Designing a nanobody against FdhD

The target is FdhD, the formate dehydrogenase accessory sulfurtransferase of Vibrionaceae, and the sequence used may be one domain of it. The site is a largely hydrophobic surface made of a strand and the helices and loops around it. All structures and binding effects described here come from computation, not experiment.

Target sequence: TFKLIGFINQHQLSGGAVLVTSRASFEMVQKVASAGVEILFAISSATKMAVDLAERLNVTLVGHCRHGRADAYSHSERIVGML

Starting nanobody: QVQLVESGGGLVQAGDSLRLSCAASGRTDSNYFMGWFRQALGKEREFVAVIHWTEPIIYYTDSVKGRFTISRDNAKNTVYLQMNSLKPEDTAVYYCARSSAFYVGRPGADKFVDYWGQGTQVTVSS

Co-folded model of the target and the binder:
Amino acid sequence: TFKLIGFINQHQLSGGAVLVTSRASFEMVQKVASAGVEILFAISSATKMAVDLAERLNVTLVGHCRHGRADAYSHSERIVGML
Amino acid sequence: QVQLVESGGGLVQAGDSLRLSCAASGRTDSNYFMGWFRQALGKEREFVAVIHWTEPIIYYTDSVKGRFTISRDNAKNTVYLQMNSLKPEDTAVYYCARSSAFYVGRPGADKFVDYWGQGTQVTVSS
Repeated sequence: TFKLIGFINQHQLSGGAVLVTSRASFEMVQKVASAGVEILFAISSATKMAVDLAERLNVTLVGHCRHGRADAYSHSERIVGML
Repeated sequence: QVQLVESGGGLVQAGDSLRLSCAASGRTDSNYFMGWFRQALGKEREFVAVIHWTEPIIYYTDSVKGRFTISRDNAKNTVYLQMNSLKPEDTAVYYCARSSAFYVGRPGADKFVDYWGQGTQVTVSS
């Protein structure tokens, strides 16, 4: 769990990011990874299958955003300044 | 249906500041992104900034970081773009956008936008 204090505004996002209001699904992670995107930010949540795939495909998967906090489900090293 | 109305554009000199506003109407939920794109004459529309309506999730394109600030006033259903230290290369039509998804840091981000405003012209003279 980490605080959302404007952290996505990071110059390290060379592959870009996708931000979605929905739950992260297996298919969404697959599409994001195939497009070369480094971070998938799913406001709601992520399925276990999506998390497992994101780990395998080197995608940082963030979700469960509430009250200014979020969870990093995979590859949290891309979240610079994580508190 | 969502309607987005931009305002605050104009002609300014390099180094000046300008604040754009985008008033939204017609929606009742709060789980969406609002943002700004811009399109210079003869160029593709490009992403500028995005903010989530309730969570403090903000992202900027590299060329505006440190100069532009996106913010929101939930009570007024309005998102703002404060543009400081304006340069001639910031000259463009600025579009307000609302979407359930934003594709940032890559070309083609405008293809995922659900609702667009009419645009407001910003011209920065040297």

Numbering is sequential along each chain and follows no antibody scheme. Substitutions are always in the nanobody, and target residues are marked as such. At the start, CDR3 pairs its backbone with the target's A17–T21 stretch, while CDR1 and CDR2 pack alongside. Each variant is built from the current lead, initially the starting nanobody, and compared with it.

What does Y32→K + F33→I + H52→R + A101→G do?

Result: Predicted binding is far weaker. In the lead, F33 covers target L19, V20, T21 and I43, H52 also meets target I43, and A101 rests on target V20. The variant cannot be placed reliably. Trimming nonpolar contacts while adding charges may suit this surface poorly, but no single substitution can be blamed.

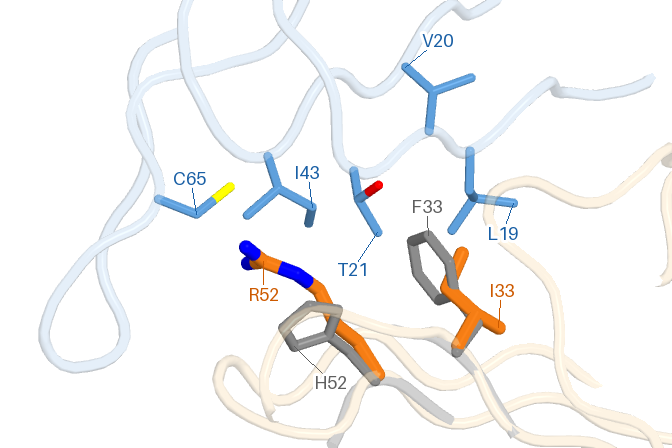
F33→I and H52→R on the earlier pose near target L19, V20, T21 and I43, with old side chains gray, new ones orange and target residues blue. Throughout, dashed lines are the polar contacts of just the one model drawn; the text goes by what most predictions agree on, which may be fewer bonds.

How does F33→L fare on its own?

Result: It is computed to be unfavorable, and no dependable pose emerges. Leucine is still hydrophobic, but probably covers the patch around target L19 and I43 less well than the flat ring does when its neighbors are unchanged.

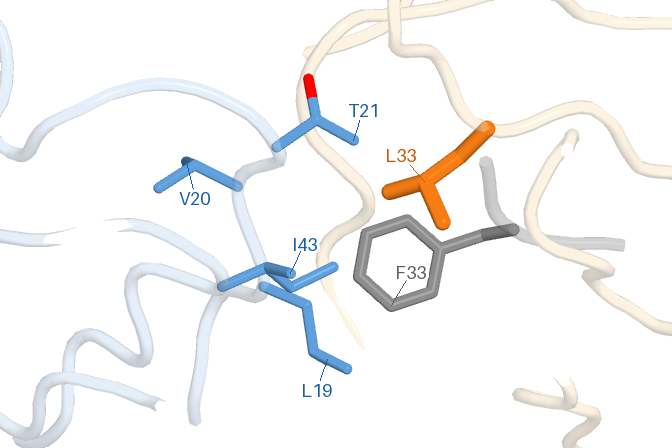
F33→L beside target L19, V20, T21 and I43.

What follows from Y59→L in CDR2?

Result: Predicted affinity is about the same, and the lead stays. The pose shifts, and position 59 leaves target L13 for target L19 and F41. Meanwhile P56 loses target L4 and I57 loses target F41, so gains and losses may cancel.

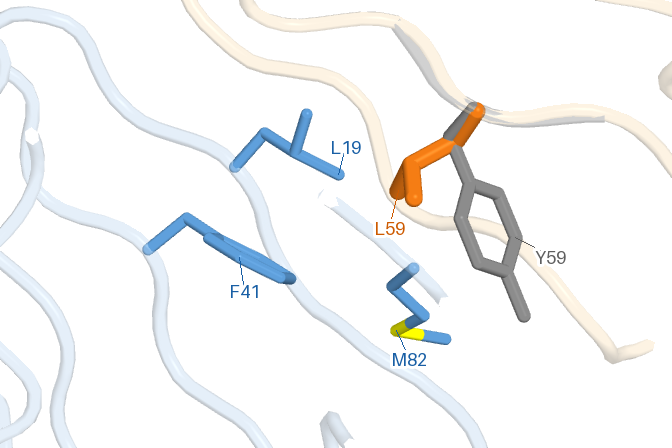
Y59→L near target L19, F41 and M82, with the old binder laid onto the new pose.

How does Y32→W + F33→Y + I58→S + Y59→S compare?

Result: The set is predicted to be severely damaging, and its placement is uncertain. Y32 and I58 only graze the target in the lead, whereas F33 and Y59 pack against it. A hydroxyl added at 33 or the ring removed at 59 could be costly, though their effects cannot be separated.

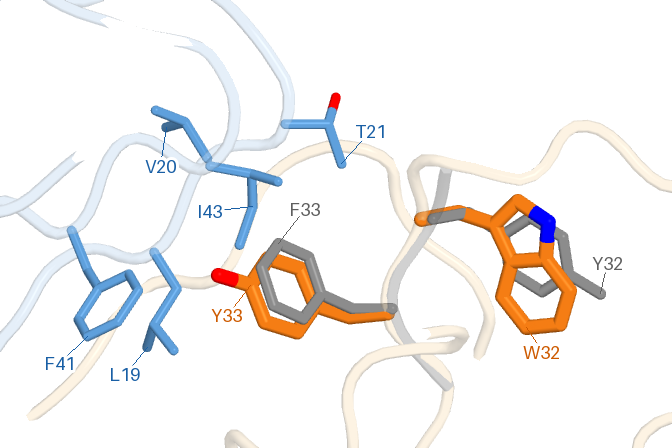
F33→Y and Y32→W on the earlier pose, near target L19, V20, T21 and I43.

What happens with F33→I + Y59→E + Y103→K + V104→I?

Result: The combination is predicted to be tolerated, with no real gain, and is not kept. In a shifted pose, I33 retains only target T21 and E59 loses target L13. K103 still packs on target V18 and V37, presumably through its long carbon chain. I104 reaches target I5 and I8 while keeping the backbone hydrogen bond to target A17, and E55 gains a salt bridge to target R66. Such gains may offset the smaller residue at 33.

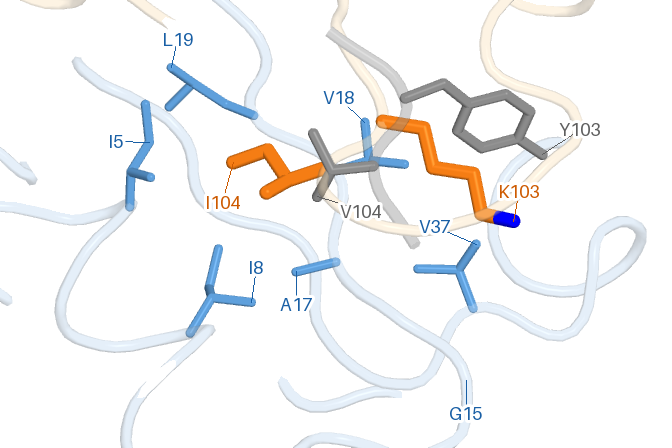
V104→I and Y103→K among target I5, I8, A17, V18 and V37.

What is the effect of Y32→P + Y59→R + A101→Y + R106→P?

Result: Predicted affinity is higher, and this variant becomes the lead. Where alanine met only target V20, Y101 spans target V18, V20, M28 and K31, bridging strand and helix. P32, R59 and P106 make only glancing contact, and the hydrogen bond from R106 to the backbone of target A35 is gone. As the pose shifts, H52 hydrogen-bonds to target T21 and E55 pairs with target R66, while F33 loses some packing. The new ring is a plausible source of the gain, but it is not isolated here.

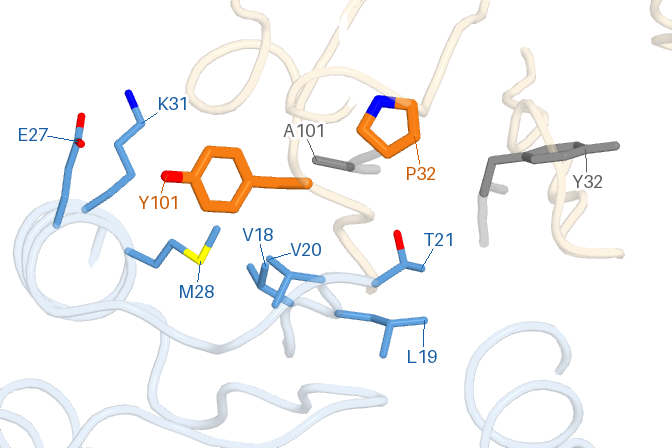
A101→Y and Y32→P near target V18, V20, T21, M28 and K31.

What does the reversion R59→Y do?

Result: Predicted binding is stronger, so the tyrosine is carried forward. Arginine only brushes target N9, whereas tyrosine packs on target I5 and N9 and hydrogen-bonds to the latter. A ring with a polar tip appears to suit this partly polar edge in the present pose.

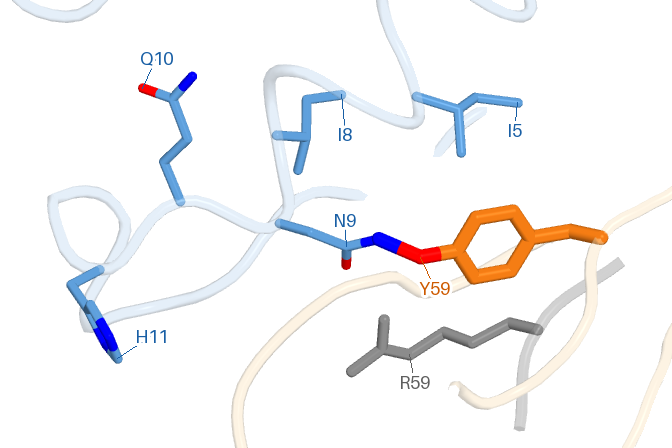
R59→Y beside target I5, I8 and N9.

How does F102→H in CDR3 fare?

Result: The computed effect is neutral, and the lead is unchanged. Histidine gives up packing on target I5 and L19 but keeps the backbone hydrogen bond to target L19. Nearby, V104 picks up target I5, and Y59 gains target F2 while losing its bond to target N9. The main chain at 102 seems to matter more than the choice between these rings.

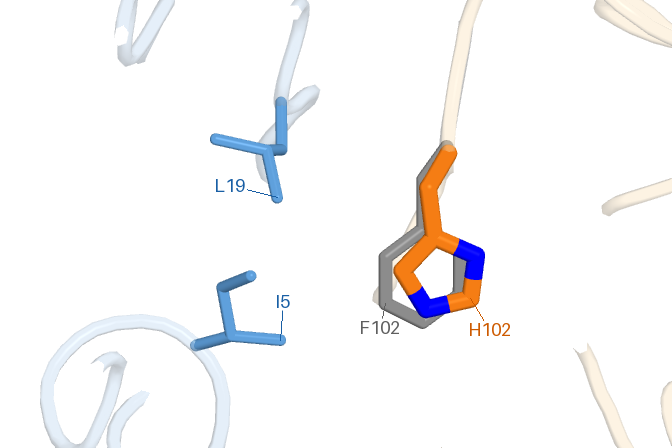
F102→H beside target I5 and L19.

What comes of E55→D + Y59→N + Y101→W + F102→Y?

Result: Predicted affinity is lower. W101 extends to target V32, and Y102 adds packing on target I8 and N9 and a hydrogen bond to the latter. However, the shorter D55 has no stable contact, N59 loses tyrosine's hold on target I5 and N9, and H52 leaves target T21. The losses in CDR2 may outweigh the extra contact in CDR3.

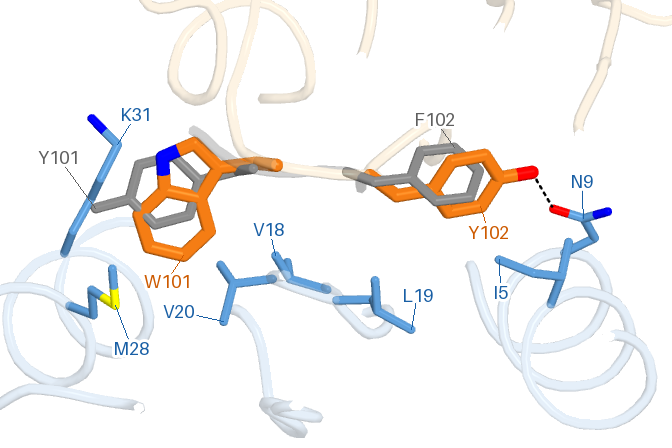
Y101→W and F102→Y near target I5, N9, L19, V20, M28 and K31.

What does P32→S do in CDR1?

Result: It is predicted to be advantageous and joins the lead. Serine itself makes no lasting contact, but neighboring N31 now hydrogen-bonds to target T21 and packs on target S22, and E55 also packs on target T21. P106 and K111 lose their contacts with target S14 and K31, respectively. The benefit is probably indirect, with the loop settling differently once proline's constraint is lifted.

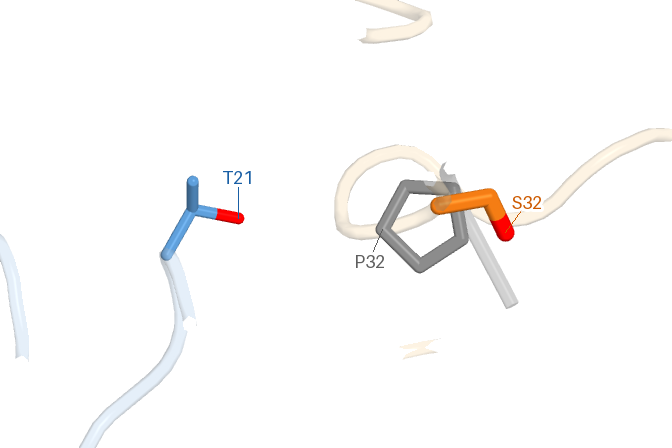
P32→S near target T21.

How does F33→L + P56→L + Y103→V + G105→Q compare?

Result: The set is computed to be highly unfavorable, with no trustworthy pose. It removes both the F33 ring from target L19 and T21 and the Y103 ring from target G16, V18 and V37. Valine may lack the reach that tyrosine and lysine have at 103. P56 and G105 hardly touch the target, but replacing them could alter loop shape.

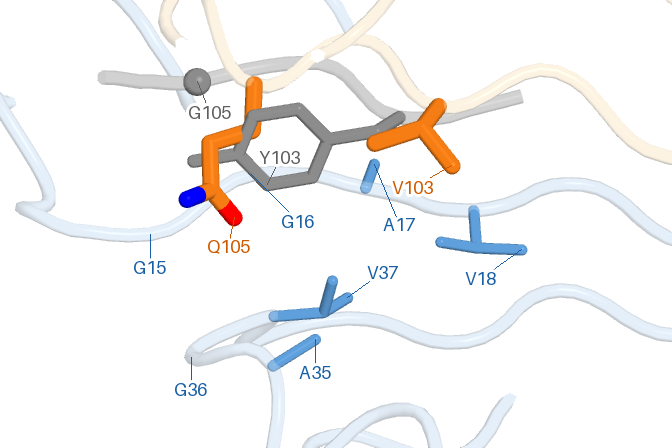
Y103→V and G105→Q near target G15, G16, V18 and V37.

What happens with F33→Q + Y101→G + F102→L + F112→Y?

Result: Predicted binding is much weaker, and the complex cannot be modelled with confidence. The rings at 33, 101 and 102 all disappear. F112, which sits against target V18, K31, V32, A35 and V37, gains a hydroxyl that may fit badly in so nonpolar a spot. Any of these could contribute.

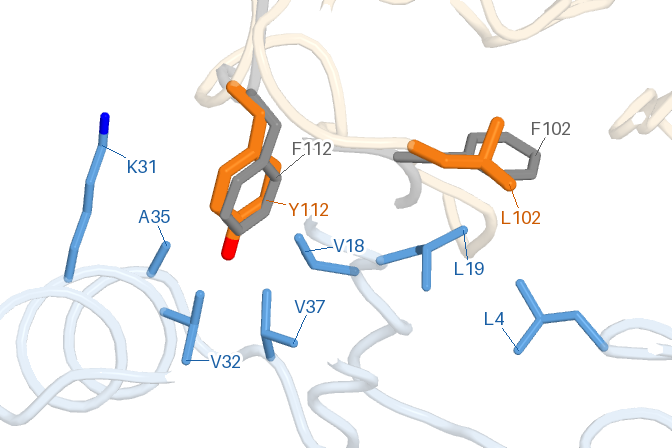
F112→Y and F102→L near target V18, L19, K31, V32, A35 and V37.

What is the effect of D29→S + S32→Y + Y101→A + P106→R?

Result: Predicted affinity is far lower. A101 only skims the target strand and no longer reaches target M28 or K31. Position 29 stays off the interface, and Y32 merely grazes target T21. The pose shifts and H52 loses its bond to target T21, although R106 gains one to the backbone of target L13. Losing the ring at 101 is a likely cause, though not an isolated one.

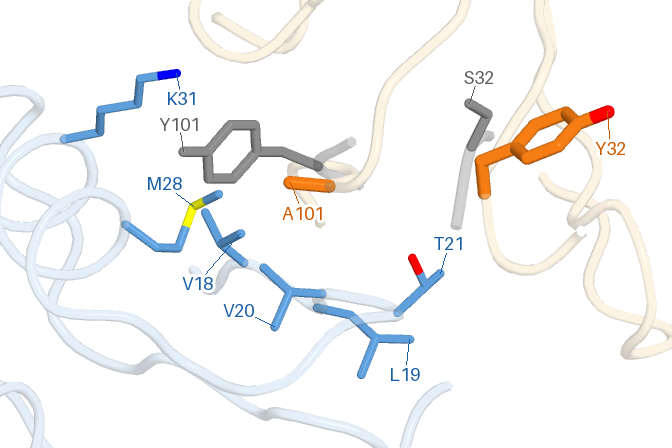
Y101→A and S32→Y near target V18, V20, T21, M28 and K31.

How does I57→W in CDR2 fare?

Result: It is predicted to be very damaging. Tryptophan exchanges target F2 for target I5, T21 and I43. At the same time F33 loses target L19, and E55 loses both target T21 and its salt bridge to target R66. The bulky ring seems to gain its contacts by displacing its neighbors.

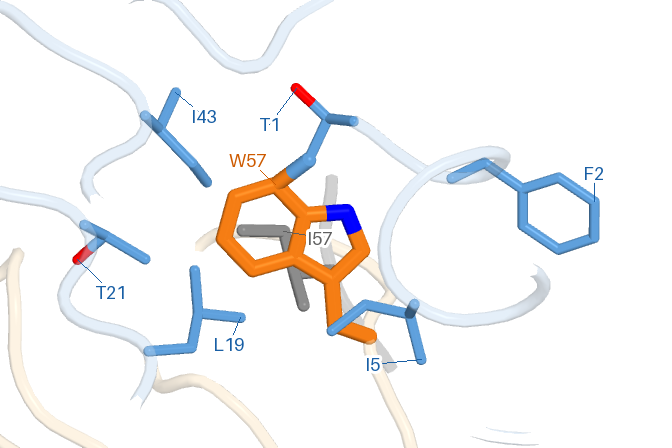
I57→W among target F2, I5, L19, T21 and I43.

What does Y59→R do in the current lead?

Result: Predicted binding is essentially unchanged, and tyrosine stays. Arginine gives up firm packing on target I5 and the hydrogen bond to target N9, while F33 and E55 lose some packing. The contacts do not explain why this costs so little. Tyrosine was favored when position 32 was proline, so the preference may depend on context.

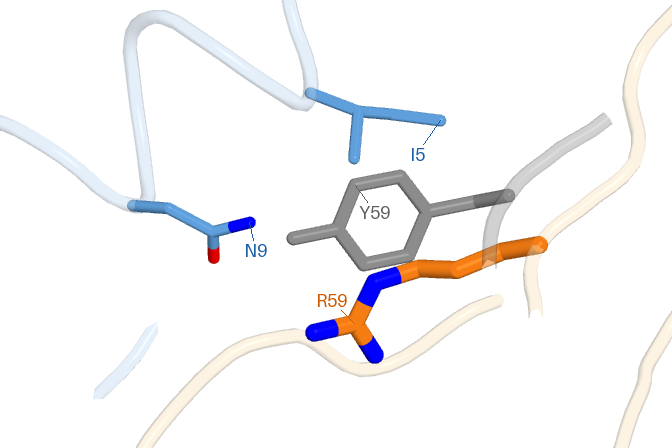
Y59→R beside target I5 and N9.

What follows from Y59→R + S100→V + F102→H + P107→R?

Result: The set is computed to be favorable and becomes the lead. P107 had no stable contact, but R107 packs on target G15 and hydrogen-bonds to the backbone of target S14 and A35, a role well suited to arginine's long, donor-rich side chain. Y103 gains a bond to the backbone of target G15, and P106 and K111 regain their contacts. R59 packs on target I5, H102 keeps its backbone pairing, and V100 remains marginal. Since the substitutions at 59 and 102 were each neutral alone, R107 is the likeliest contributor, though V100 or the combination may matter.

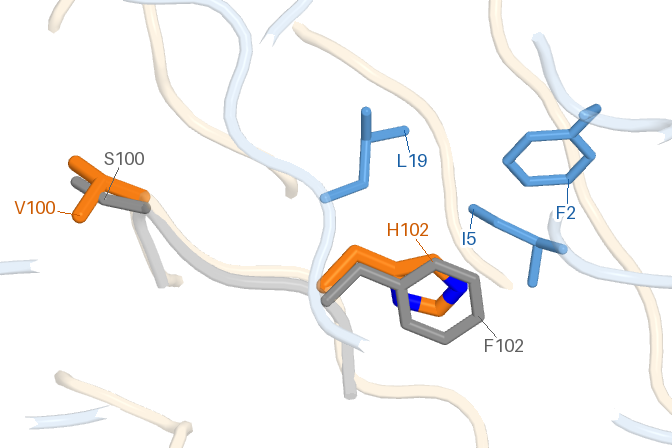
F102→H and S100→V near target F2, I5 and L19.

How does Y101→H fare on its own?

Result: Predicted affinity is much lower, and no reliable pose is found. Histidine is smaller and more polar than tyrosine, and probably cannot cover target V18, V20, M28 and K31 as well. This single substitution supports the importance of position 101.

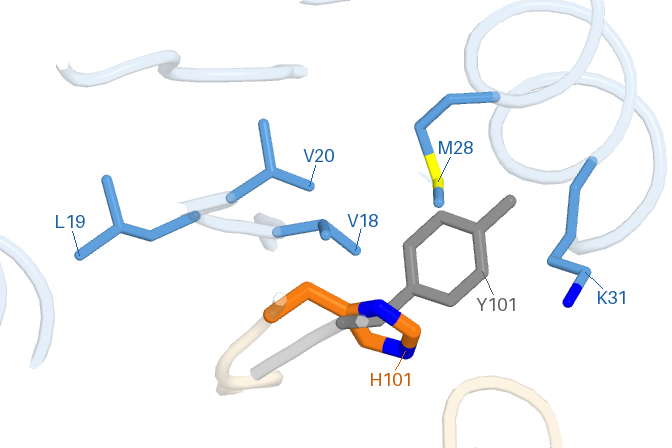
Y101→H beside target V18, V20, M28 and K31.

The best design overall differs from the start by Y32→S + Y59→R + S100→V + A101→Y + F102→H + R106→P + P107→R. Its predicted binding is far stronger than the starting nanobody's, and its interface is modelled with confidence.

Final nanobody: QVQLVESGGGLVQAGDSLRLSCAASGRTDSNSFMGWFRQALGKEREFVAVIHWTEPIIRYTDSVKGRFTISRDNAKNTVYLQMNSLKPEDTAVYYCARSVYHYVGPRGADKFVDYWGQGTQVTVSS

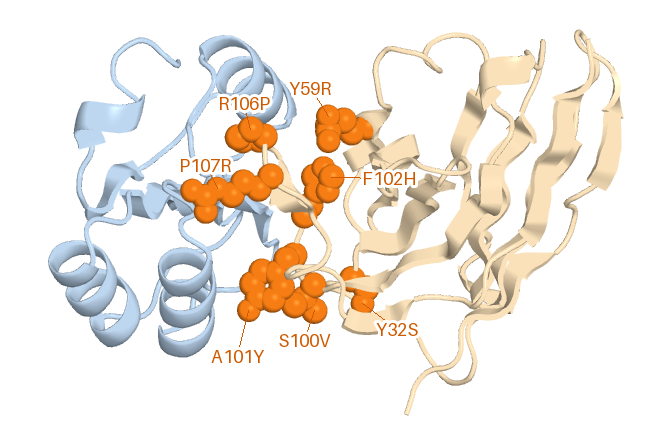
The whole final complex, with the target pale blue, the nanobody pale orange and side chains that differ from the start as orange spheres.

The predictions favor a CDR3 that pairs its backbone with target L19 and A17 through positions 102 and 104, and covers the face between strand and helix with large side chains. Tyrosine at 101 has the clearest support, joined by F112 and a long residue at 103 over target V18 and V37. Arginine at 107 appears useful for reaching the backbone of target S14 and A35. On the other flank, the predictions favor phenylalanine at 33, serine over proline at 32 and isoleucine at 57, with N31 and H52 bonding to target T21 and E55 pairing with target R66. Position 59 accepts several side chains depending on context, and 102 takes phenylalanine or histidine. The changes to avoid are a smaller or more polar residue at 101, leucine at 33, tryptophan at 57, and removing several interface rings without compensating contacts.